The target, a MarR family transcriptional regulator from the Terrabacteria group: MLREIGLFPGQEILLFQLWDQDAQSQNSLGRALRLDHSTVAKSVKRLEEAGLVSRSRSKEDGRVTLVSLTDAGRALQEQVTDVWRSVEEATTECLTQEEMQTLTQLALKVAANADRHLK

The starting design, a 79-residue minibinder: PPPLPASMYVNILIVAIVAARRLSRRLRRAAEEGPEEAEREERRYRDGLYFFATALRAAEQGRPLRVYAAVGRIIELAL

Here is the predicted structure of the unmutated complex.
Amino acid sequence: MLREIGLFPGQEILLFQLWDQDAQSQNSLGRALRLDHSTVAKSVKRLEEAGLVSRSRSKEDGRVTLVSLTDAGRALQEQVTDVWRSVEEATTECLTQEEMQTLTQLALKVAANADRHLK
Amino acid sequence: PPPLPASMYVNILIVAIVAARRLSRRLRRAAEEGPEEAEREERRYRDGLYFFATALRAAEQGRPLRVYAAVGRIIELAL
């Protein structure tokens, strides 16, 4: 799956984050993904070496490194997203609309309970 | 943007259930090995719950790419 598009496992996670909101600092990416600084830096370096992102300095604060998608990085979005959508559709193929609706409400209930325990 | 379709919520739930089973097993094993291992696996479990909640929130916001990022983290934590 990921090897067919030239990505190593885990690289798409940073790409998903940037596709949602481009031009984030490495610190912002680390907070959003709960990854330590060294892990984020290594992943950004790999993506840059693959030509999918570039690093630059923030104009507002030269100590801040911004990570932005290249044209190649932007071009992968549809392909990677299509793979994930196909899995989503296959996973739920056997369920009725009523069953999906019930599972959705149950998932939200469980999530609310989990939020209380995360405090 | 409107909330994402029900199929997204179901997929988030399925991933969360599978991950929760794997993380719970890891935590039980880590508790037998020592306090440092147990603490590490407890953090992974908490992060897993955090990203489950994050994915559902993103689905309500109509942000599929944020959902995929959160689900990806859940899967990564469970491996």
């Amino acid at each position: 799956m990921l090897r067919e598009i030239g990505l190593f496992p885990g690289q798409e996670i940073l790409l998903f984050q940037l596709w949602d909101q481009d031009a984030q600092s490495q610190n912002s990416l680390g907070r959003a993904l709960r990854l330590d600084h060294s892990t984020v830096a290594k992943s950004v370096k790999r993506l840059e070496e693959a030509g999918l992102v570039s690093r630059s300095r923030s104009k507002e604060d030269g100590r801040v490194t911004l990570v932005s998608l290249t044209d190649a990085g932007r071009a992968l979005q549809e392909q990677v997203t299509d793979v994930w959508r196909s899995v989503e559709e296959a996973t739920t193929e056997c369920l009725t609309q009523e069953e999906m609706q019930t599972l959705t409400q149950l998932a939200l209930k469980v999530a609310a309970n989990a939020d209380r325990h995360l405090k | 943007p409107p909330p994402l379709p029900a199929s997204m919520y179901v997929n988030i739930l399925i991933v969360a259930i599978v991950a929760a089973r794997r993380l719970s097993r890891r935590l039980r094993r880590a508790a037998e090995e020592g306090p440092e291992e147990a603490e590490r696996e407890e953090r992974r479990y908490r992060d897993g719950l955090y990203f489950f909640a994050t994915a559902l929130r993103a689905a309500e916001q109509g942000r599929p790419l944020r959902v995929y990022a959160a689900v990806g983290r859940i899967i990564e934590l469970a491996l």

The site was mostly helical. The binder's first helix lay against target residues from Glu88 to Leu108. Its second helix reached both the target's Ala107 to Ala111 stretch and the loop at Arg34. Its third helix met a largely hydrophobic target surface that included Ile13, Phe16, Trp19 and Trp84. Every structure and every effect on binding described here was computed, not measured.

## Mutant 1: position 51

Glutamate in place of Phe51, in the binder's second helix, ranked far worse than the starting design. The phenyl ring had rested against the target's Leu33 and Arg34, and the mutant could not be placed reliably on the target. Although glutamate can pair with arginine, the result suggested that this spot depended on nonpolar packing.

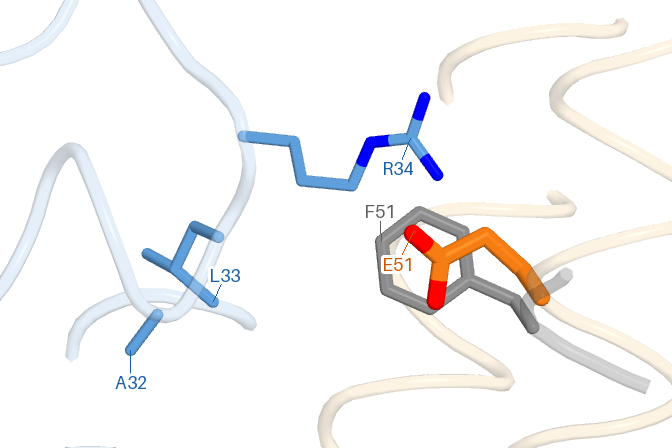
Glutamate (orange) in place of binder Phe51 (gray), with target Ala32, Leu33 and Arg34 (blue). In every panel, a dashed line is a polar contact in that particular model; some don't hold up in repeat predictions, and the text doesn't count them.

## Mutant 2: position 50

Histidine in place of Tyr50, also in the second helix, ranked level with the starting design and was not kept. Like tyrosine, it lay against the target's Arg34, and it added a hydrogen bond to that residue. Packing elsewhere showed both gains and losses. The smaller ring appeared to be an adequate substitute, with no net advantage.

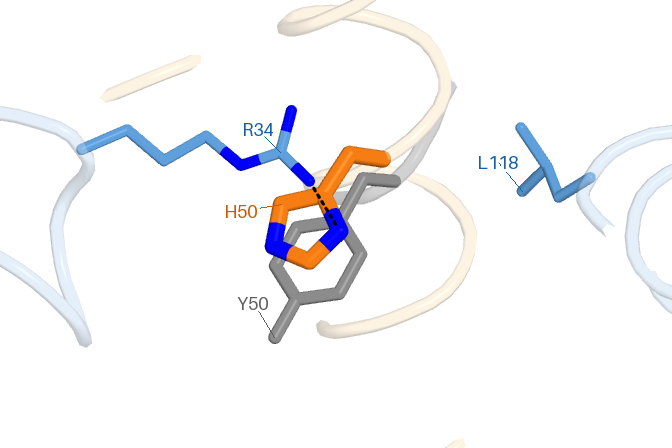
Histidine in place of binder Tyr50, with target Arg34 and Leu118.

## Mutant 3: position 65

With isoleucine in place of Leu65, in the third helix, the binder was predicted to bind far more weakly. Leucine had fitted among the target's Phe16, Trp19, Asp20 and Gln77, whereas the mutant had no dependable binding mode. The two residues are isomers, so shape was the likely problem: isoleucine branches right beside the backbone.

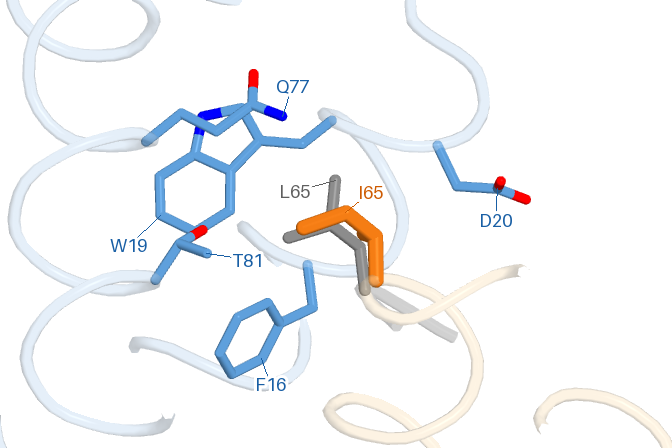
Isoleucine in place of binder Leu65, with target Phe16, Trp19, Asp20 and Gln77.

## Mutant 4: position 68

Arginine in place of Tyr68, in the third helix, scored above the starting design and became the running best. It preserved the packing against the target's Phe16 and Trp84 and added a salt bridge to Glu88. That pairing plausibly outweighed both the nearby positive charge of target Arg85 and the loss of hydrogen bonds from binder Ser7, Met8 and Asn11 to the same glutamate.

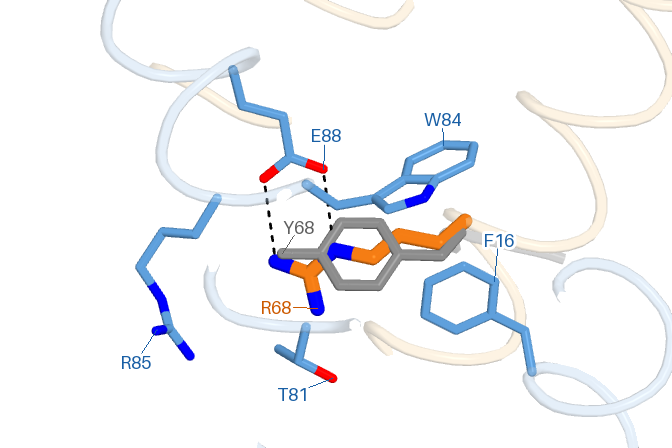
Arginine in place of binder Tyr68, with target Phe16, Trp84, Arg85 and Glu88.

## Mutant 5: position 68

Proline in place of the new Arg68 was computed to be highly unfavorable. Arginine had linked the target's Phe16, Trp84 and Glu88, and without it no credible complex emerged. Proline lacks both the reach and the charge, and it may also have distorted the third helix.

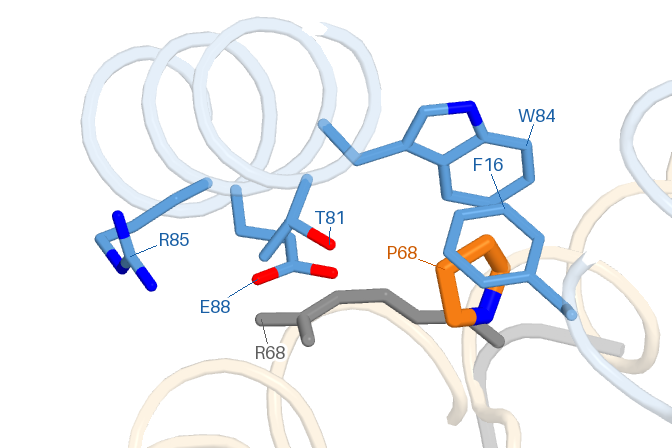
Proline in place of binder Arg68, overlaid on the earlier design's pose, with target Phe16, Trp84 and Glu88.

## Mutant 6: position 6

Leucine in place of Ala6, in the first helix, left the ranking essentially unchanged and was not carried forward. Alanine had touched the target's Met100, and leucine extended to Gln101 and Thr104 as well. Losses elsewhere may have offset this: binder Phe52 left target Val110, and binder Arg57 lost its salt bridge to target Asp115.

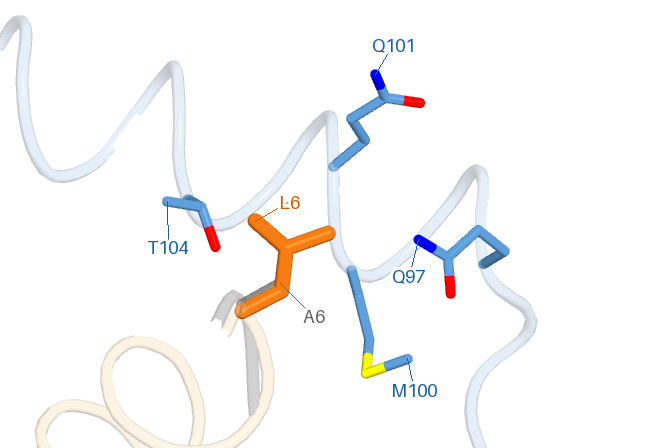
Leucine in place of binder Ala6, with target Met100, Gln101 and Thr104.

## Mutant 7: position 50

Arginine in place of Tyr50 ranked worse than the running best. The side chain still lay along the target's Arg34, and binder Asp47 gained packing there too. However, a neutral ring had given way to a positive charge close to another, so repulsion was the probable cost.

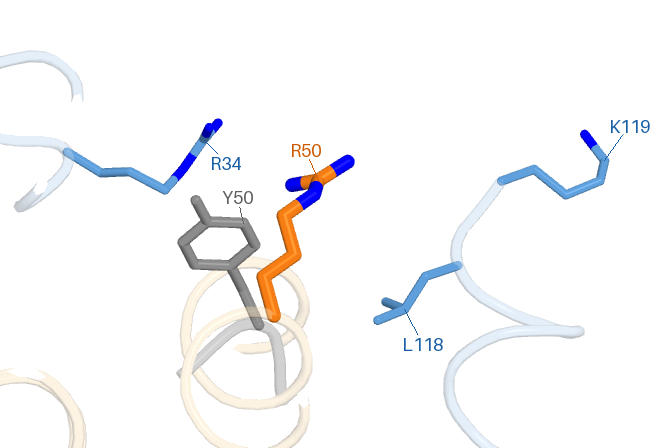
Arginine in place of binder Tyr50, with target Arg34, Leu118 and Lys119.

## Mutant 8: position 69

Valine in place of Ala69, in the third helix, scored far below the running best. Alanine had only grazed the target's Ile13, Phe16, Gln17 and Leu33. Valine pressed on Phe16 and Gln17, while binder Arg66 lost its packing with target Gln17 and its hydrogen bond to the backbone of target Ala32. The branched side chain probably crowded a space suited to a methyl group.

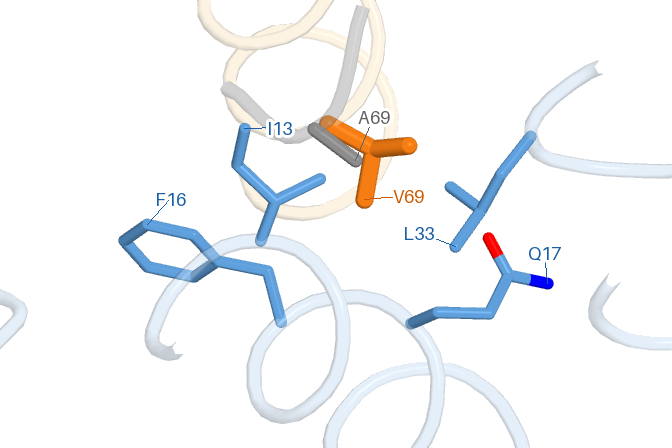
Valine in place of binder Ala69, with target Ile13, Phe16, Gln17 and Leu33.

## Mutant 9: position 11

Leucine in place of Asn11, in the first helix, was expected to hurt binding severely. Asparagine had sat against the target's Glu88 and hydrogen-bonded to Thr91. Leucine, similar in size but nonpolar, touched target Trp84 instead. The new hydrophobic contact seemed a poor exchange for a specific polar one.

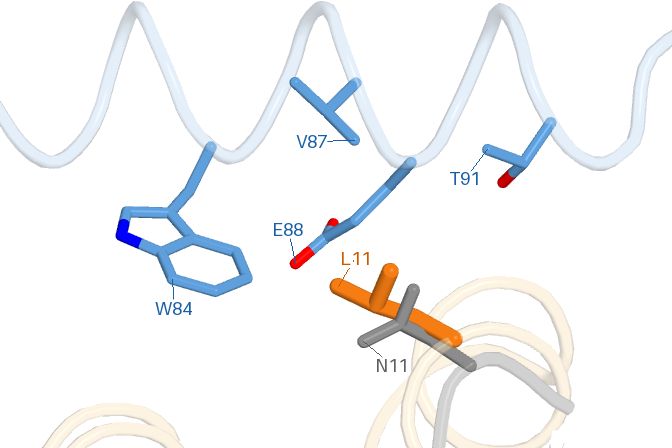
Leucine in place of binder Asn11, with target Trp84, Glu88 and Thr91.

## Mutant 10: position 13

The mutant with tryptophan in place of Leu13, in the first helix, was predicted to bind more weakly. Leucine had covered the target's Leu103 and Ala107, but tryptophan kept only Ala107. In the binder's second helix, Phe52, Leu56 and Arg57 lost their respective contacts with target Val110, Ala107 and Asp115, as though the bulky indole had propped the surfaces apart.

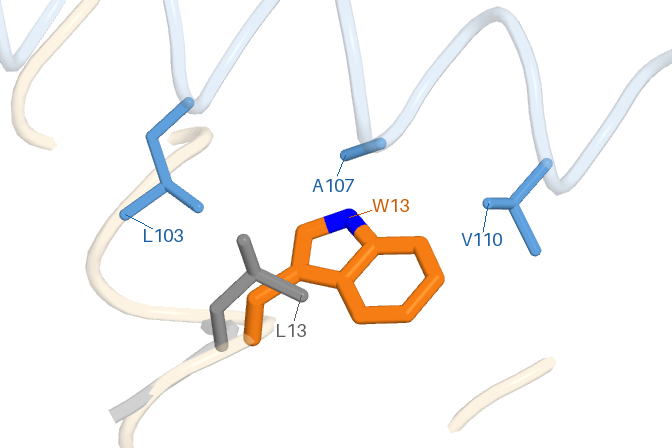
Tryptophan in place of binder Leu13, with target Leu103, Ala107 and Val110.

## Mutant 11: position 50

Serine in place of Tyr50 was computed to be unfavorable. It scarcely reached the target's Arg34, on which tyrosine had leaned, and binder Glu60 lost contact with target Leu108. Together with the histidine and arginine results, this pointed to a preference for a flat, uncharged ring here.

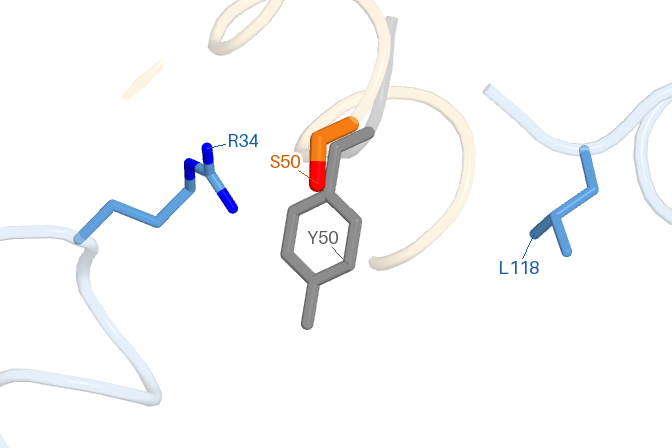
Serine in place of binder Tyr50, with target Arg34 and Leu118.

## Mutant 12: position 68

Glutamine in place of Arg68 ranked far worse. Packing against the target's Phe16 and Trp84 survived, but the salt bridge to Glu88 became a hydrogen bond. Binder Ala69 gained contact with target Phe16 and Gln17, while binder Leu13 left target Ala107. Glutamine offered neither arginine's charge nor tyrosine's broad ring, which may account for the size of the drop.

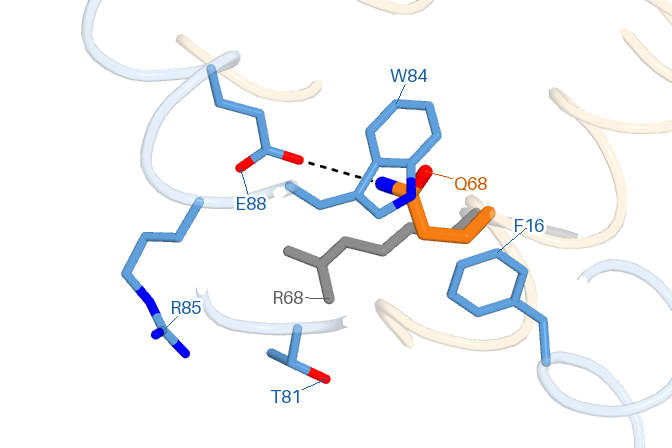
Glutamine in place of binder Arg68, with target Phe16, Trp84 and Glu88.

## Mutant 13: position 65

Asparagine in place of Leu65 was expected to help, and it joined Arg68 in the running best. It stayed against the target's Phe16, Trp19 and Asp20 and added hydrogen bonds to Gln77 and the Trp19 backbone. Binder Ala69 also settled onto target Phe16. Unlike isoleucine, asparagine branches at the same carbon as leucine, so it probably preserved the fit while supplying polar partners.

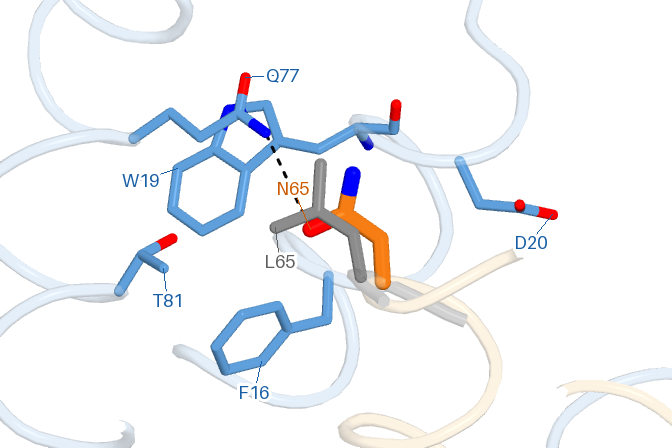
Asparagine in place of binder Leu65, with target Phe16, Trp19, Asp20 and Gln77.

## Mutant 14: position 50

Histidine in place of Tyr50, this time on the updated running best, again made no appreciable difference, and tyrosine stayed. Histidine retained the packing with the target's Arg34 and added a hydrogen bond to it. No other contacts changed, which suggested that this bond brought little net benefit.

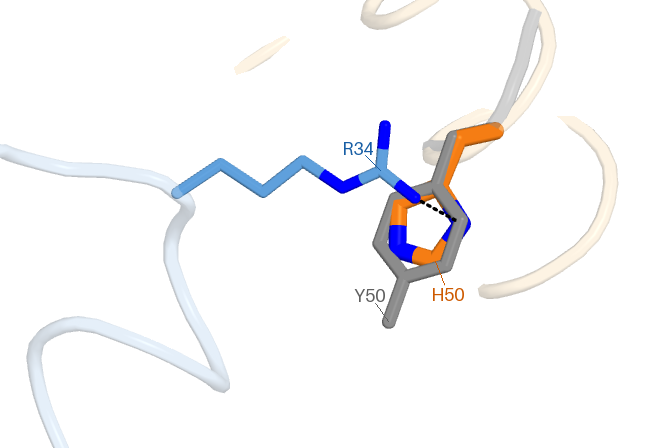
Histidine in place of binder Tyr50, with target Arg34.

## Mutant 15: position 56

With valine in place of Leu56, in the second helix, the design was predicted to bind more tightly and became the running best. Leucine had by then rested only on the target's Ala111, whereas valine met Leu108 too. Binder Met8 gained packing with target Glu88, although binder Asn65 lost its hydrogen bond to target Gln77. The shorter side chain may have let the helices sit together more snugly.

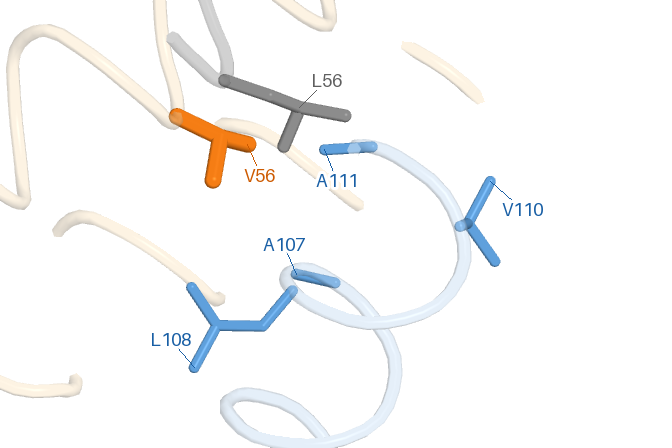
Valine in place of binder Leu56, with target Ala107, Leu108, Val110 and Ala111.

## Mutant 16: position 6

Proline in place of Ala6 scored about even with the running best and was not adopted. Alanine's packing on the target's Met100 dwindled to a glancing contact with Met100 and Thr104. Proline is often tolerated near the start of a helix, and since leucine had also been neutral, this position seemed to contribute little.

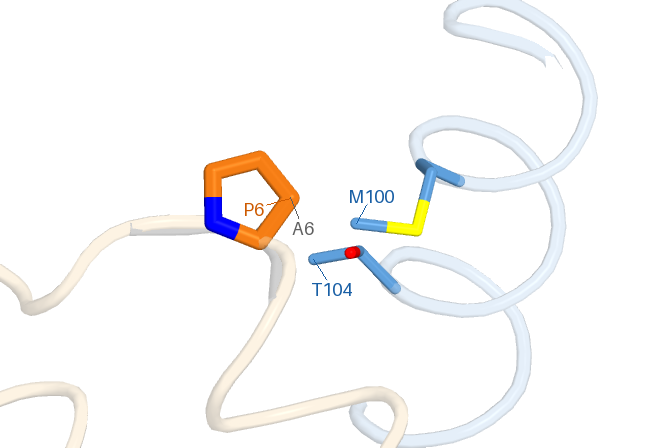
Proline in place of binder Ala6, with target Met100 and Thr104.

## Mutant 17: position 60

Asparagine in place of Glu60, in the second helix, was computed to be roughly neutral, so glutamate remained. Glutamate had lain against the target's Leu108. Asparagine hardly reached it, and binder Val56 lost that contact too. Packing on Leu108 therefore looked dispensable, and may not have been the reason valine had helped.

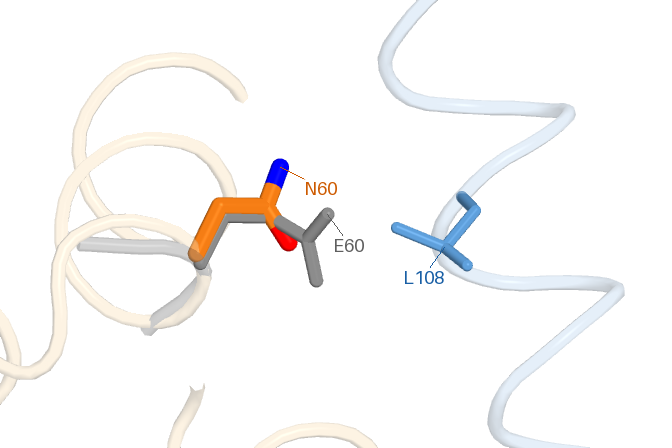
Asparagine in place of binder Glu60, with target Leu108.

## Mutant 18: position 73

Glutamate in place of Arg73, in the third helix, scored far below the running best. It still touched the target's Ile13 and Leu33, but gave up the packing on Leu35 and the hydrogen bonds to the backbone of Leu33 and Arg34. Binder Asn65 also lost its bond to target Trp19. Arginine can donate hydrogen bonds to backbone carbonyls and glutamate cannot, so the edit probably released an anchor on this loop.

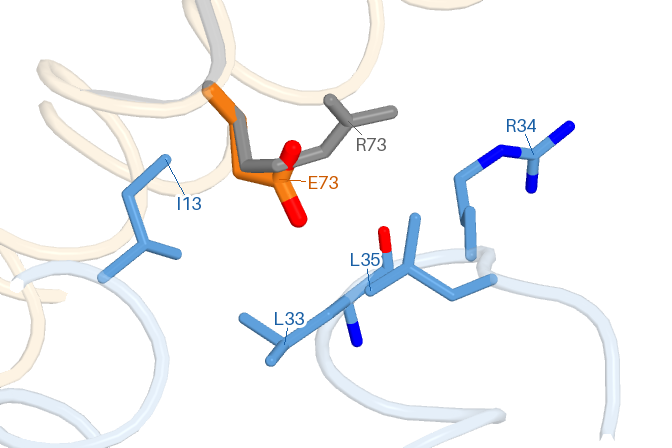
Glutamate in place of binder Arg73, with target Ile13, Leu33, Arg34 and Leu35.

## The final design

The best design carried arginine in place of Tyr68, asparagine in place of Leu65 and valine in place of Leu56. It ranked far better than the starting design, and its interface was predicted with confidence.

Its sequence: PPPLPASMYVNILIVAIVAARRLSRRLRRAAEEGPEEAEREERRYRDGLYFFATAVRAAEQGRPNRVRAAVGRIIELAL

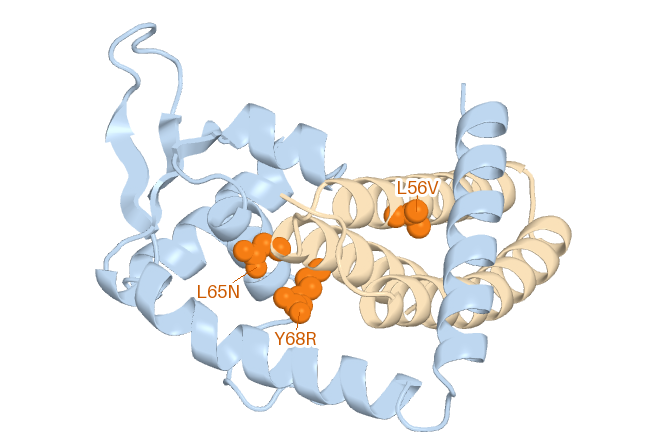
The final complex, with the target pale blue, the binder pale orange and the changed side chains Val56, Asn65 and Arg68 as orange spheres.

## What the target wants

The predictions placed much of the interface on the binder's third helix. They favored arginine at 68, lying across target Phe16 and Trp84 and pairing with Glu88, and arginine at 73, holding the target backbone at Leu33 and Arg34. Binder position 65 did best with asparagine, which combined packing with hydrogen bonding, and position 69 with a small alanine.

On the second helix, they favored phenylalanine at 51 and a tyrosine or histidine ring at 50, both against target Arg34, along with a compact valine at 56 opposite target Ala111. On the first, they favored asparagine at 11, bonded to target Thr91, and a medium-sized leucine at 13. Binder positions 6 and 60 tolerated the edits tried.

The predictions argued against glutamate at binder positions 51 and 73, arginine or serine at 50, proline or glutamine at 68, and leucine at 11. They also disfavored extra bulk at 13 and branching next to the backbone at 65 and 69, even though such branching suited 56. Overall, they favored side chains matched to the local shape and charge over those that merely touched more of the target.